Student: The target is restriction endonuclease subunit S from Bacillota.

Target sequence: MGVTNKIGSGKTPKGGNEVYLSKGIPLLRSQNIYSDKVNLEDIVFISEEINNIMKNSTVKKNDILLNITGASIGRSAVYSYSEEANVNQHVCIIRPKNNISSNFIQLNLTSRNGQNQIDMNQAGGGREGLNFQQISKFKFKYPEIKEQTKIGNFFKQLDESITLQEQQLEKLKEMKKGYLQQMFI

Starting minibinder: SEKEKREKELEAYSKEFQARMNALNKALREAQAAGDQKGIEKAMEKQNDLAEEGFKFFRRMWKASQ

Here is the predicted structure of the unmutated complex.
Amino acid sequence: MGVTNKIGSGKTPKGGNEVYLSKGIPLLRSQNIYSDKVNLEDIVFISEEINNIMKNSTVKKNDILLNITGASIGRSAVYSYSEEANVNQHVCIIRPKNNISSNFIQLNLTSRNGQNQIDMNQAGGGREGLNFQQISKFKFKYPEIKEQTKIGNFFKQLDESITLQEQQLEKLKEMKKGYLQQMFI
Amino acid sequence: SEKEKREKELEAYSKEFQARMNALNKALREAQAAGDQKGIEKAMEKQNDLAEEGFKFFRRMWKASQ
């Protein structure tokens, strides 16, 4: 990946869970990255002081977050928020250059080709983490930025349609449940 | 040039695709709110067809840019 300005991760703050706050700078962990999205439901926070100590791993809008350790290796999402955040050592920040779309890289990471490249780096000794050199060697083909963006928009619109069809399925499931509750009374 | 021609085609189709899919999403939401089962099925079928059309177009553009 000769198309990035940054590849790196953070650390678990000294003190671990004892320094986490209910408000502050979000600290993103592997559990916050799934289904191609950043999940904020179970998020912890760190103080500005700790965030300043960890300033080398601050997350910016349009950074790609990639899980690099544990059972969730290879899950990724684009950080779409304007608010500054940080990551622990289990989440890698990938920051593309100006002519490269974050959405396009993230789509490639989730594709069979991207996942195969991730899996090949894990074949040498059981379940080990991805290191930054391995991530920097991922190979994808990049059309011009305008095409990257249009391909990204196509898949984003497809996701919107999928969401609507899933809502219809869930509605039918709830109707069945309700019908069963009333049928035999 | 061929590059400029492809860029114009890409831009034009992308705009058309977005508008058509937005209209289908709206139609599906409206059919769902009305309990219109026939409208729901029709909208979802059209979404699937349009998604295949879009994939073929963007795949062709991507291959041509290689």

Every structure and binding outcome here comes from computation rather than measurement.

What happens when the binder takes M to S at position 44 and S to N at position 65?

Tutor: The variant ranks far worse, so the starting sequence remains the working design. On the binder's second helix, M44 rests against target Q165 and Q168, while S65 hydrogen-bonds to target E147. The variant has no reliable modelled pose, so its contacts cannot tell us which mutation is responsible.

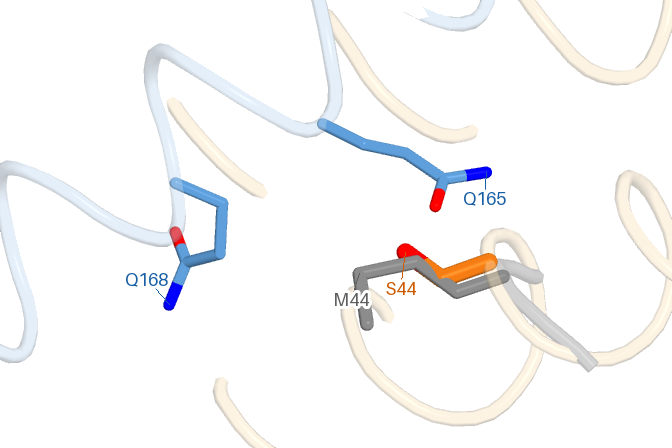
M to S at position 44 is shown beside target Q165 and Q168, with the old side chain gray, the new one orange and target residues blue. Only one of the repeated predictions is pictured each time, with dashes for its possible hydrogen bonds; the description keeps to bonds found in a majority of the models.

Student: What about N to H at position 25 with F to Y at position 58?

Tutor: This pair is predicted to strengthen binding, and both join the working design. On the first helix, H25 keeps asparagine's hydrogen bond to target S161 and contact with L164, and its ring also reaches Q157 and E160. Binder Y58 lies against target K150 and F154, as phenylalanine does. Histidine's broader coverage may help, but neither mutation is tested alone.

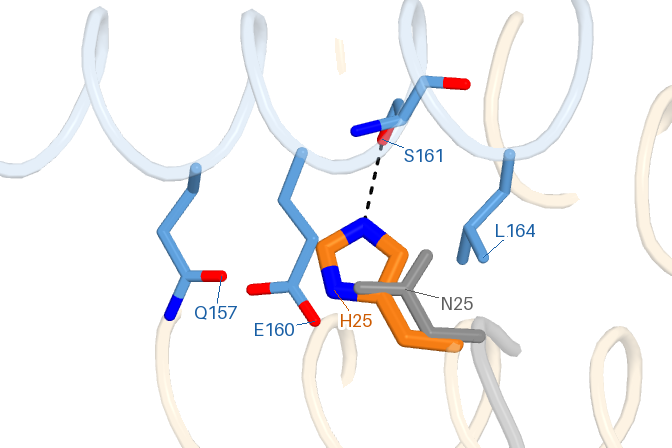
N to H at position 25 appears with target Q157, E160, S161 and L164.

Student: And F to R at position 17?

Tutor: Predicted binding is weaker, so F17 stays. Its ring covers target F154 and Q157. Arginine still meets F154 and hydrogen-bonds to Q157, but binder N22 loses its own bond to Q157. An aromatic face probably suits this partly nonpolar patch better than a flexible, charged chain.

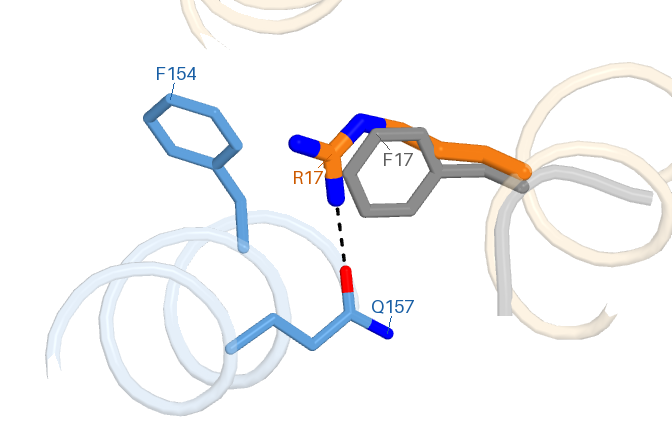
F to R at position 17 appears with target F154 and Q157.

Student: How does W to F at position 62 fare?

Tutor: It ranks better and is carried forward. Phenylalanine keeps tryptophan's contacts with target F104, K141, P143 and I151, and the backbone hydrogen bond to E147. Binder Y58 now reaches target I151, and binder Q66 hydrogen-bonds to target K141. The smaller ring may let its neighbours settle closer.

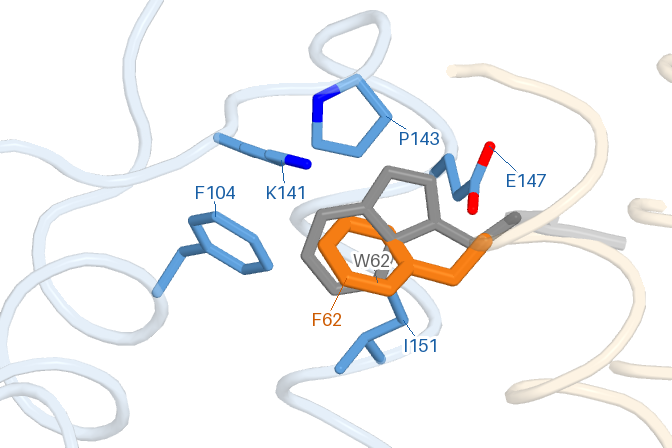
W to F at position 62 appears with target F104, K141, P143, E147 and I151.

Student: What of Q to M at position 32 with M to A at position 44?

Tutor: Together they are predicted to be neutral, and neither is kept. Binder M32 trades glutamine's hydrogen bond to the target L164 backbone for packing against Q168. Binder A44 retains target Q165 but no longer reaches Q168, so the changes may offset each other.

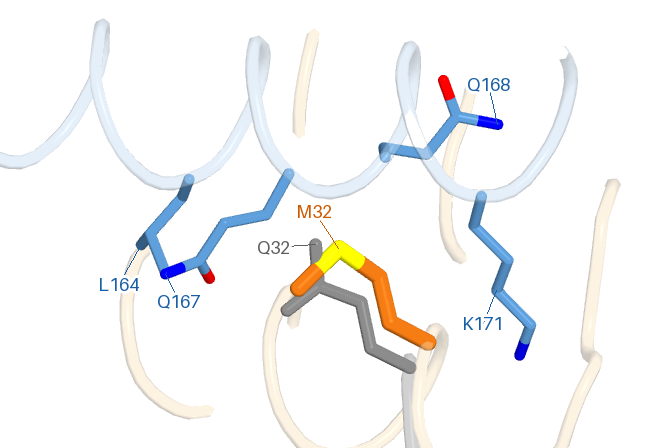
Q to M at position 32 appears with target L164, Q167, Q168 and K171.

Student: How about L to Y at position 10 with F to M at position 62?

Tutor: These are expected to reduce affinity sharply and are dropped. Like leucine, binder Y10 lies against target E147 and K150. Binder M62 keeps target F104, P143 and I151 but loses K141 and the backbone bond to E147. Losing the ring may matter, though tyrosine could contribute too.

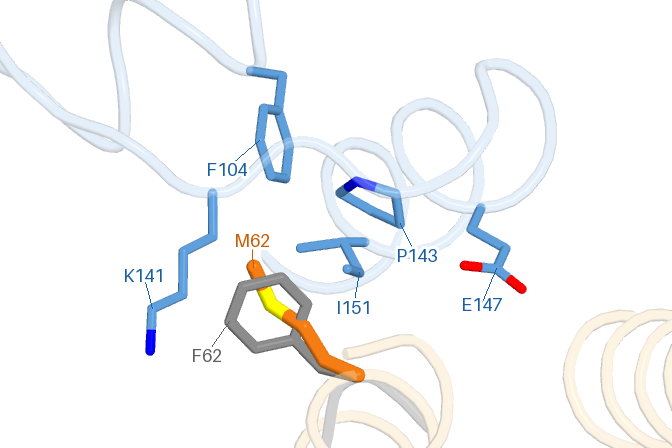
F to M at position 62 appears with target F104, K141, P143, E147 and I151.

Student: What does Y to E at position 58 do?

Tutor: It ranks far worse, so Y58 remains. Tyrosine spans target K150, I151 and F154, whereas glutamate meets only F154. The likely cost is lost packing plus a charge beside hydrophobic side chains.

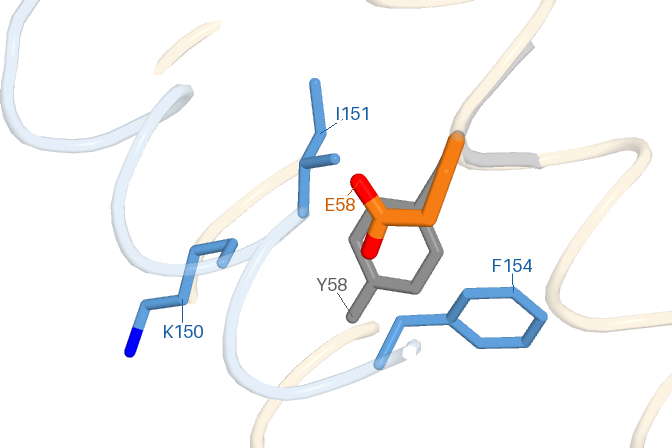
Y to E at position 58 appears with target K150, I151 and F154.

Student: And A to F at position 51 with F to W at position 62?

Tutor: Predicted binding is much weaker, and the working design stands. Binder A51 only grazes target F154 and L158, while F51 presses against both, plus Q157 and S161. Binder Q18 and N22 lose hydrogen bonds to target Q157, suggesting crowding. W62 keeps phenylalanine's contacts but undoes an earlier gain, so both mutations may contribute.

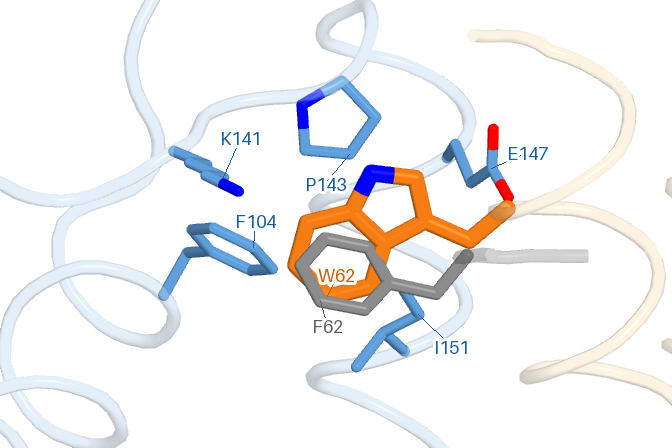
F to W at position 62 appears with target F104, K141, P143, E147 and I151.

Student: What about E to D at position 11?

Tutor: It ranks about the same, and E11 stays. The shorter acid shifts its salt bridge from target K150 to K146, so either lysine seems an adequate partner.

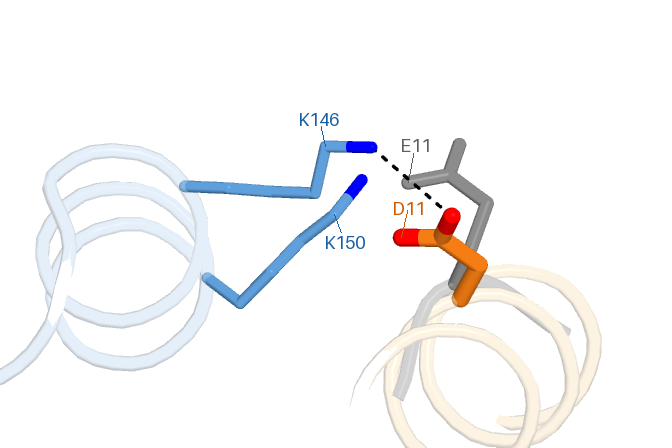
E to D at position 11 appears with target K146 and K150.

Student: How do R to I at position 29 and M to Q at position 44 fare?

Tutor: The pair is predicted to be deleterious and is set aside. Binder I29 still touches target L164 but cannot form arginine's salt bridge to E160. Binder Q44 keeps target Q165 and loses Q168. Either loss could account for the result.

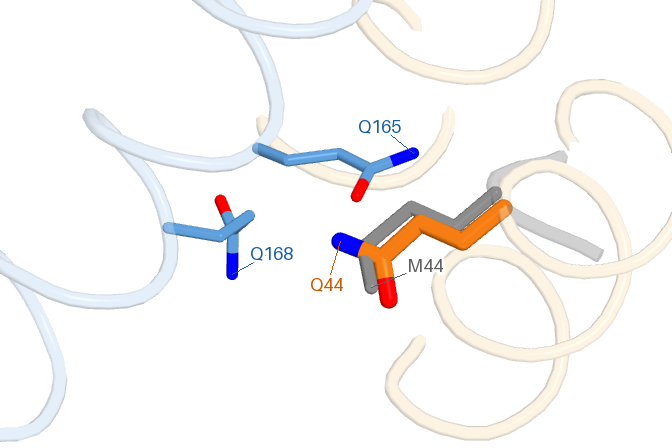
M to Q at position 44 appears with target Q165 and Q168.

Student: What of M to A at position 21 with M to I at position 61?

Tutor: They are expected to enhance affinity, and both enter the working design. Binder A21 still touches target Q157, and binder I61 sits against target E147, which methionine only brushes. Binder Q32 gains a hydrogen bond to target Q168, although binder Q18 and N22 lose theirs to Q157. Less bulk at 21 or closer packing at 61 may help, but the effects cannot be separated.

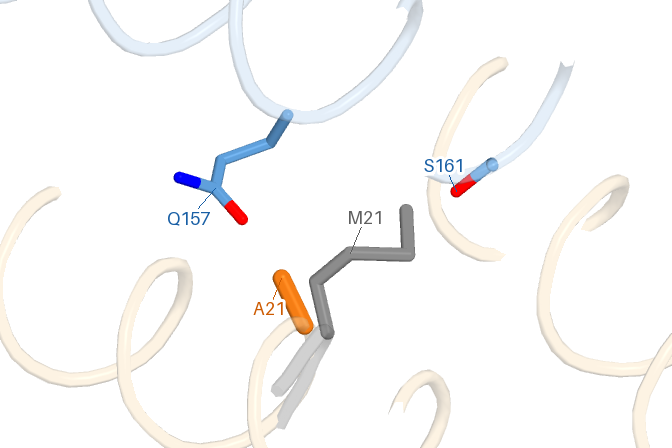
M to A at position 21 appears with target Q157 and S161.

Student: And Q to D at position 18?

Tutor: Predicted binding is essentially unchanged, so Q18 stays. Glutamine hydrogen-bonds to target N153 and leans on Q157, while aspartate scarcely reaches either. New hydrogen bonds from binder S14 to target K150 and binder N22 to target Q157 may compensate.

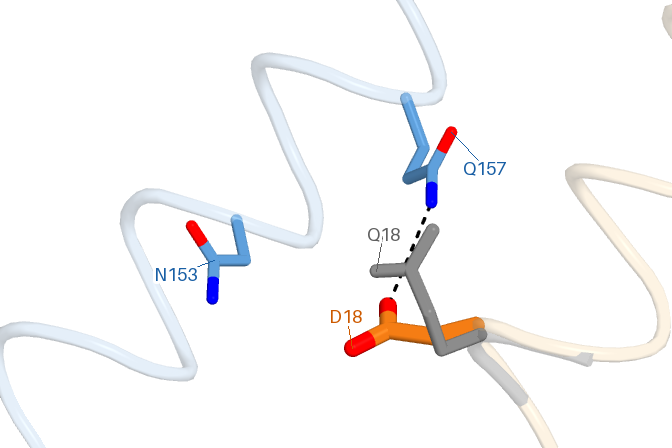
Q to D at position 18 appears with target N153 and Q157.

Student: What happens with S to Q at position 14?

Tutor: It is predicted to weaken binding greatly and is discarded. Both side chains touch target K150, and distant binder Q32 loses its hydrogen bond to target Q168. Space may be tight, but the contacts do not explain so large a drop.

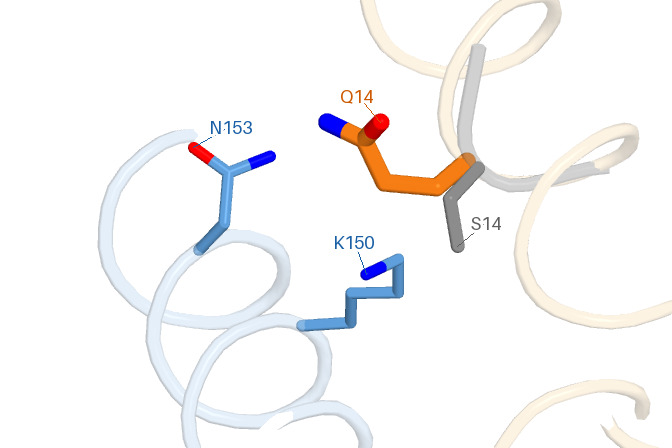
S to Q at position 14 appears with target K150 and N153.

Student: How about M to S at position 44 with I to H at position 61?

Tutor: This variant ranks worse and is not kept. Binder S44 holds target Q165 but loses Q168, and binder Q32 loses its hydrogen bond there too. Binder H61 replaces packing against target E147 with a hydrogen bond. Polar groups may substitute poorly for nonpolar contact at either site.

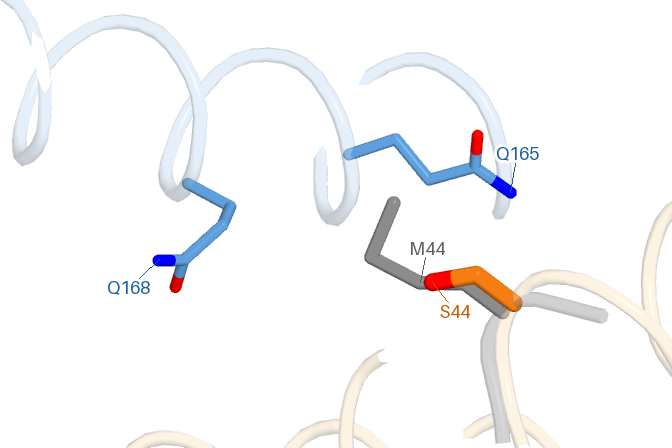
M to S at position 44 appears with target Q165 and Q168.

Student: What about H to D at position 25 with I to P at position 61?

Tutor: They are predicted to be strongly deleterious, so H25 and I61 stay. Binder D25 loses the bond to target S161 and puts a negative charge near E160. Binder P61 hardly reaches target E147, and binder F62 and S65 lose their hydrogen bonds to it. Charge repulsion and proline distorting the helix are both plausible causes.

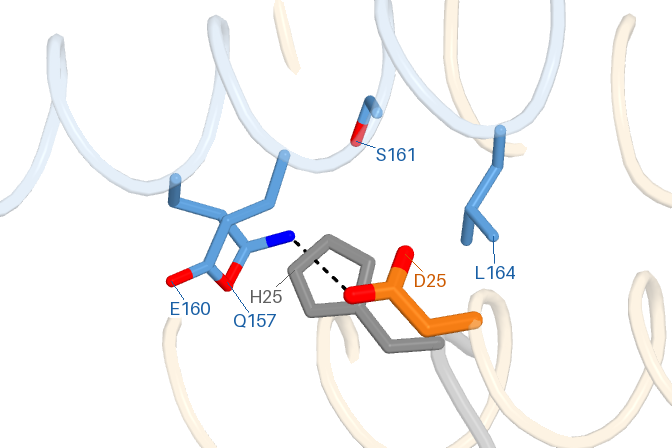
H to D at position 25 appears with target Q157, E160, S161 and L164.

Student: And M to H at position 44 with F to D at position 62?

Tutor: The variant ranks far worse and is dropped. In the working design, M44 meets target Q165 and Q168, and F62 meets target P143 and I151. Aspartate probably suits that nonpolar patch poorly, but with paired mutations and no trustworthy pose, the cause is uncertain.

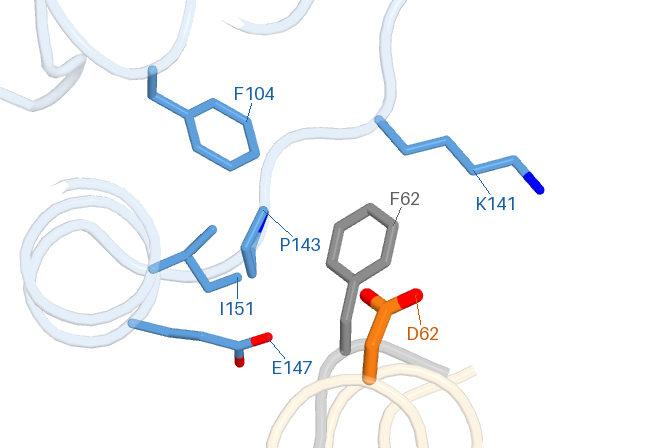
F to D at position 62 is laid onto the earlier design's pose beside target F104, K141, P143, E147 and I151.

Student: What does E to L at position 7 do?

Tutor: Predicted binding is far weaker, so E7 remains. It sits near the like-charged target E144, so removing the charge might look helpful, yet the variant cannot be placed reliably on the target. The contacts leave this unexplained.

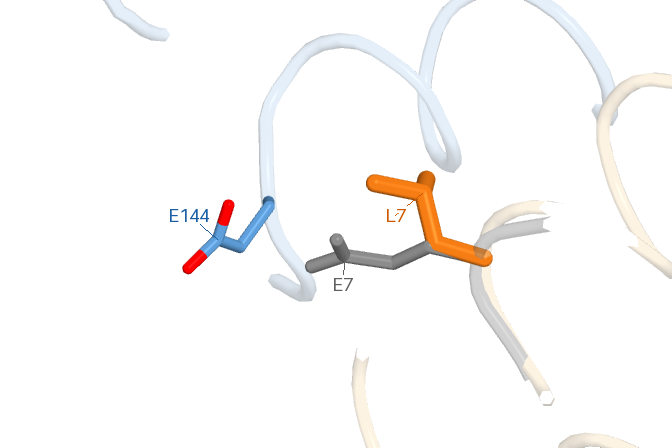
E to L at position 7 is laid onto the earlier design's pose beside target E144.

Student: How about M to D at position 44 with S to M at position 65?

Tutor: The pair is expected to reduce affinity greatly, and neither is kept. Binder D44 loses target Q168 and only skims Q165, while binder Q32, Q47 and N48 lose hydrogen bonds to those glutamines. Binder M65 exchanges serine's bond to target E147 for contact with P143. Lost hydrogen bonding at either site may be responsible.

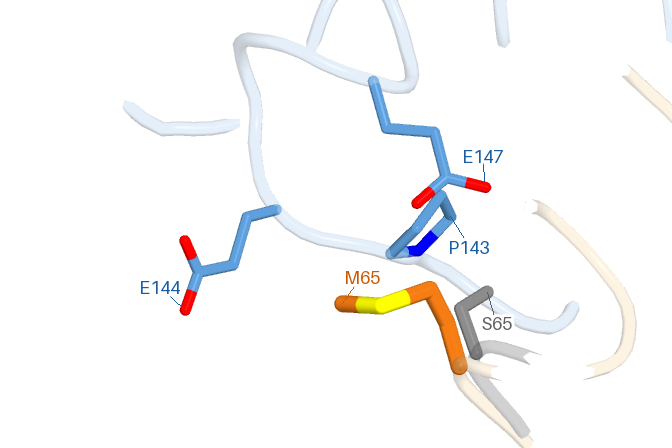
S to M at position 65 appears with target P143, E144 and E147.

Student: Which design ranks best overall?

Tutor: The working design carrying A21, H25, Y58, I61 and F62. It ranks far better than the start, and its interface is predicted with confidence.

Final sequence: SEKEKREKELEAYSKEFQARANALHKALREAQAAGDQKGIEKAMEKQNDLAEEGFKFYRRIFKASQ

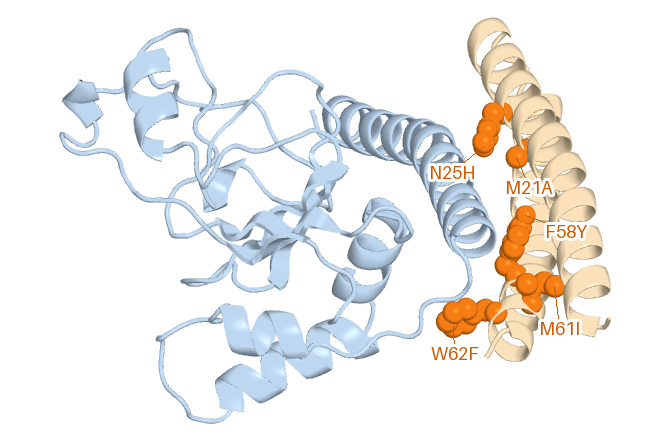
The whole final complex shows the target in pale blue and the binder in pale orange, with side chains that differ from the start as orange spheres.

Student: What does this target want from a binder?

Tutor: The predictions favor aromatic rings at binder positions 17, 58 and 62, covering the nonpolar surface around target P143, I151 and F154, with phenylalanine preferred over tryptophan at 62. From paired mutations, they more tentatively favor histidine at 25 against target Q157 and S161, a small residue at 21 and isoleucine at 61.

They also lean toward keeping binder R29 paired with target E160, and binder Q32, M44, Q47 and N48 around target Q165 and Q168, although alanine at 44 is tolerated alongside methionine at 32. Binder positions 11 and 18 both accept aspartate.

The predictions disfavor charges in place of the aromatic rings, glutamine at 14 and, for unclear reasons, leucine at 7. With less certainty, they argue against bulk at 51, an acid at 25 beside target E160, and proline at 61.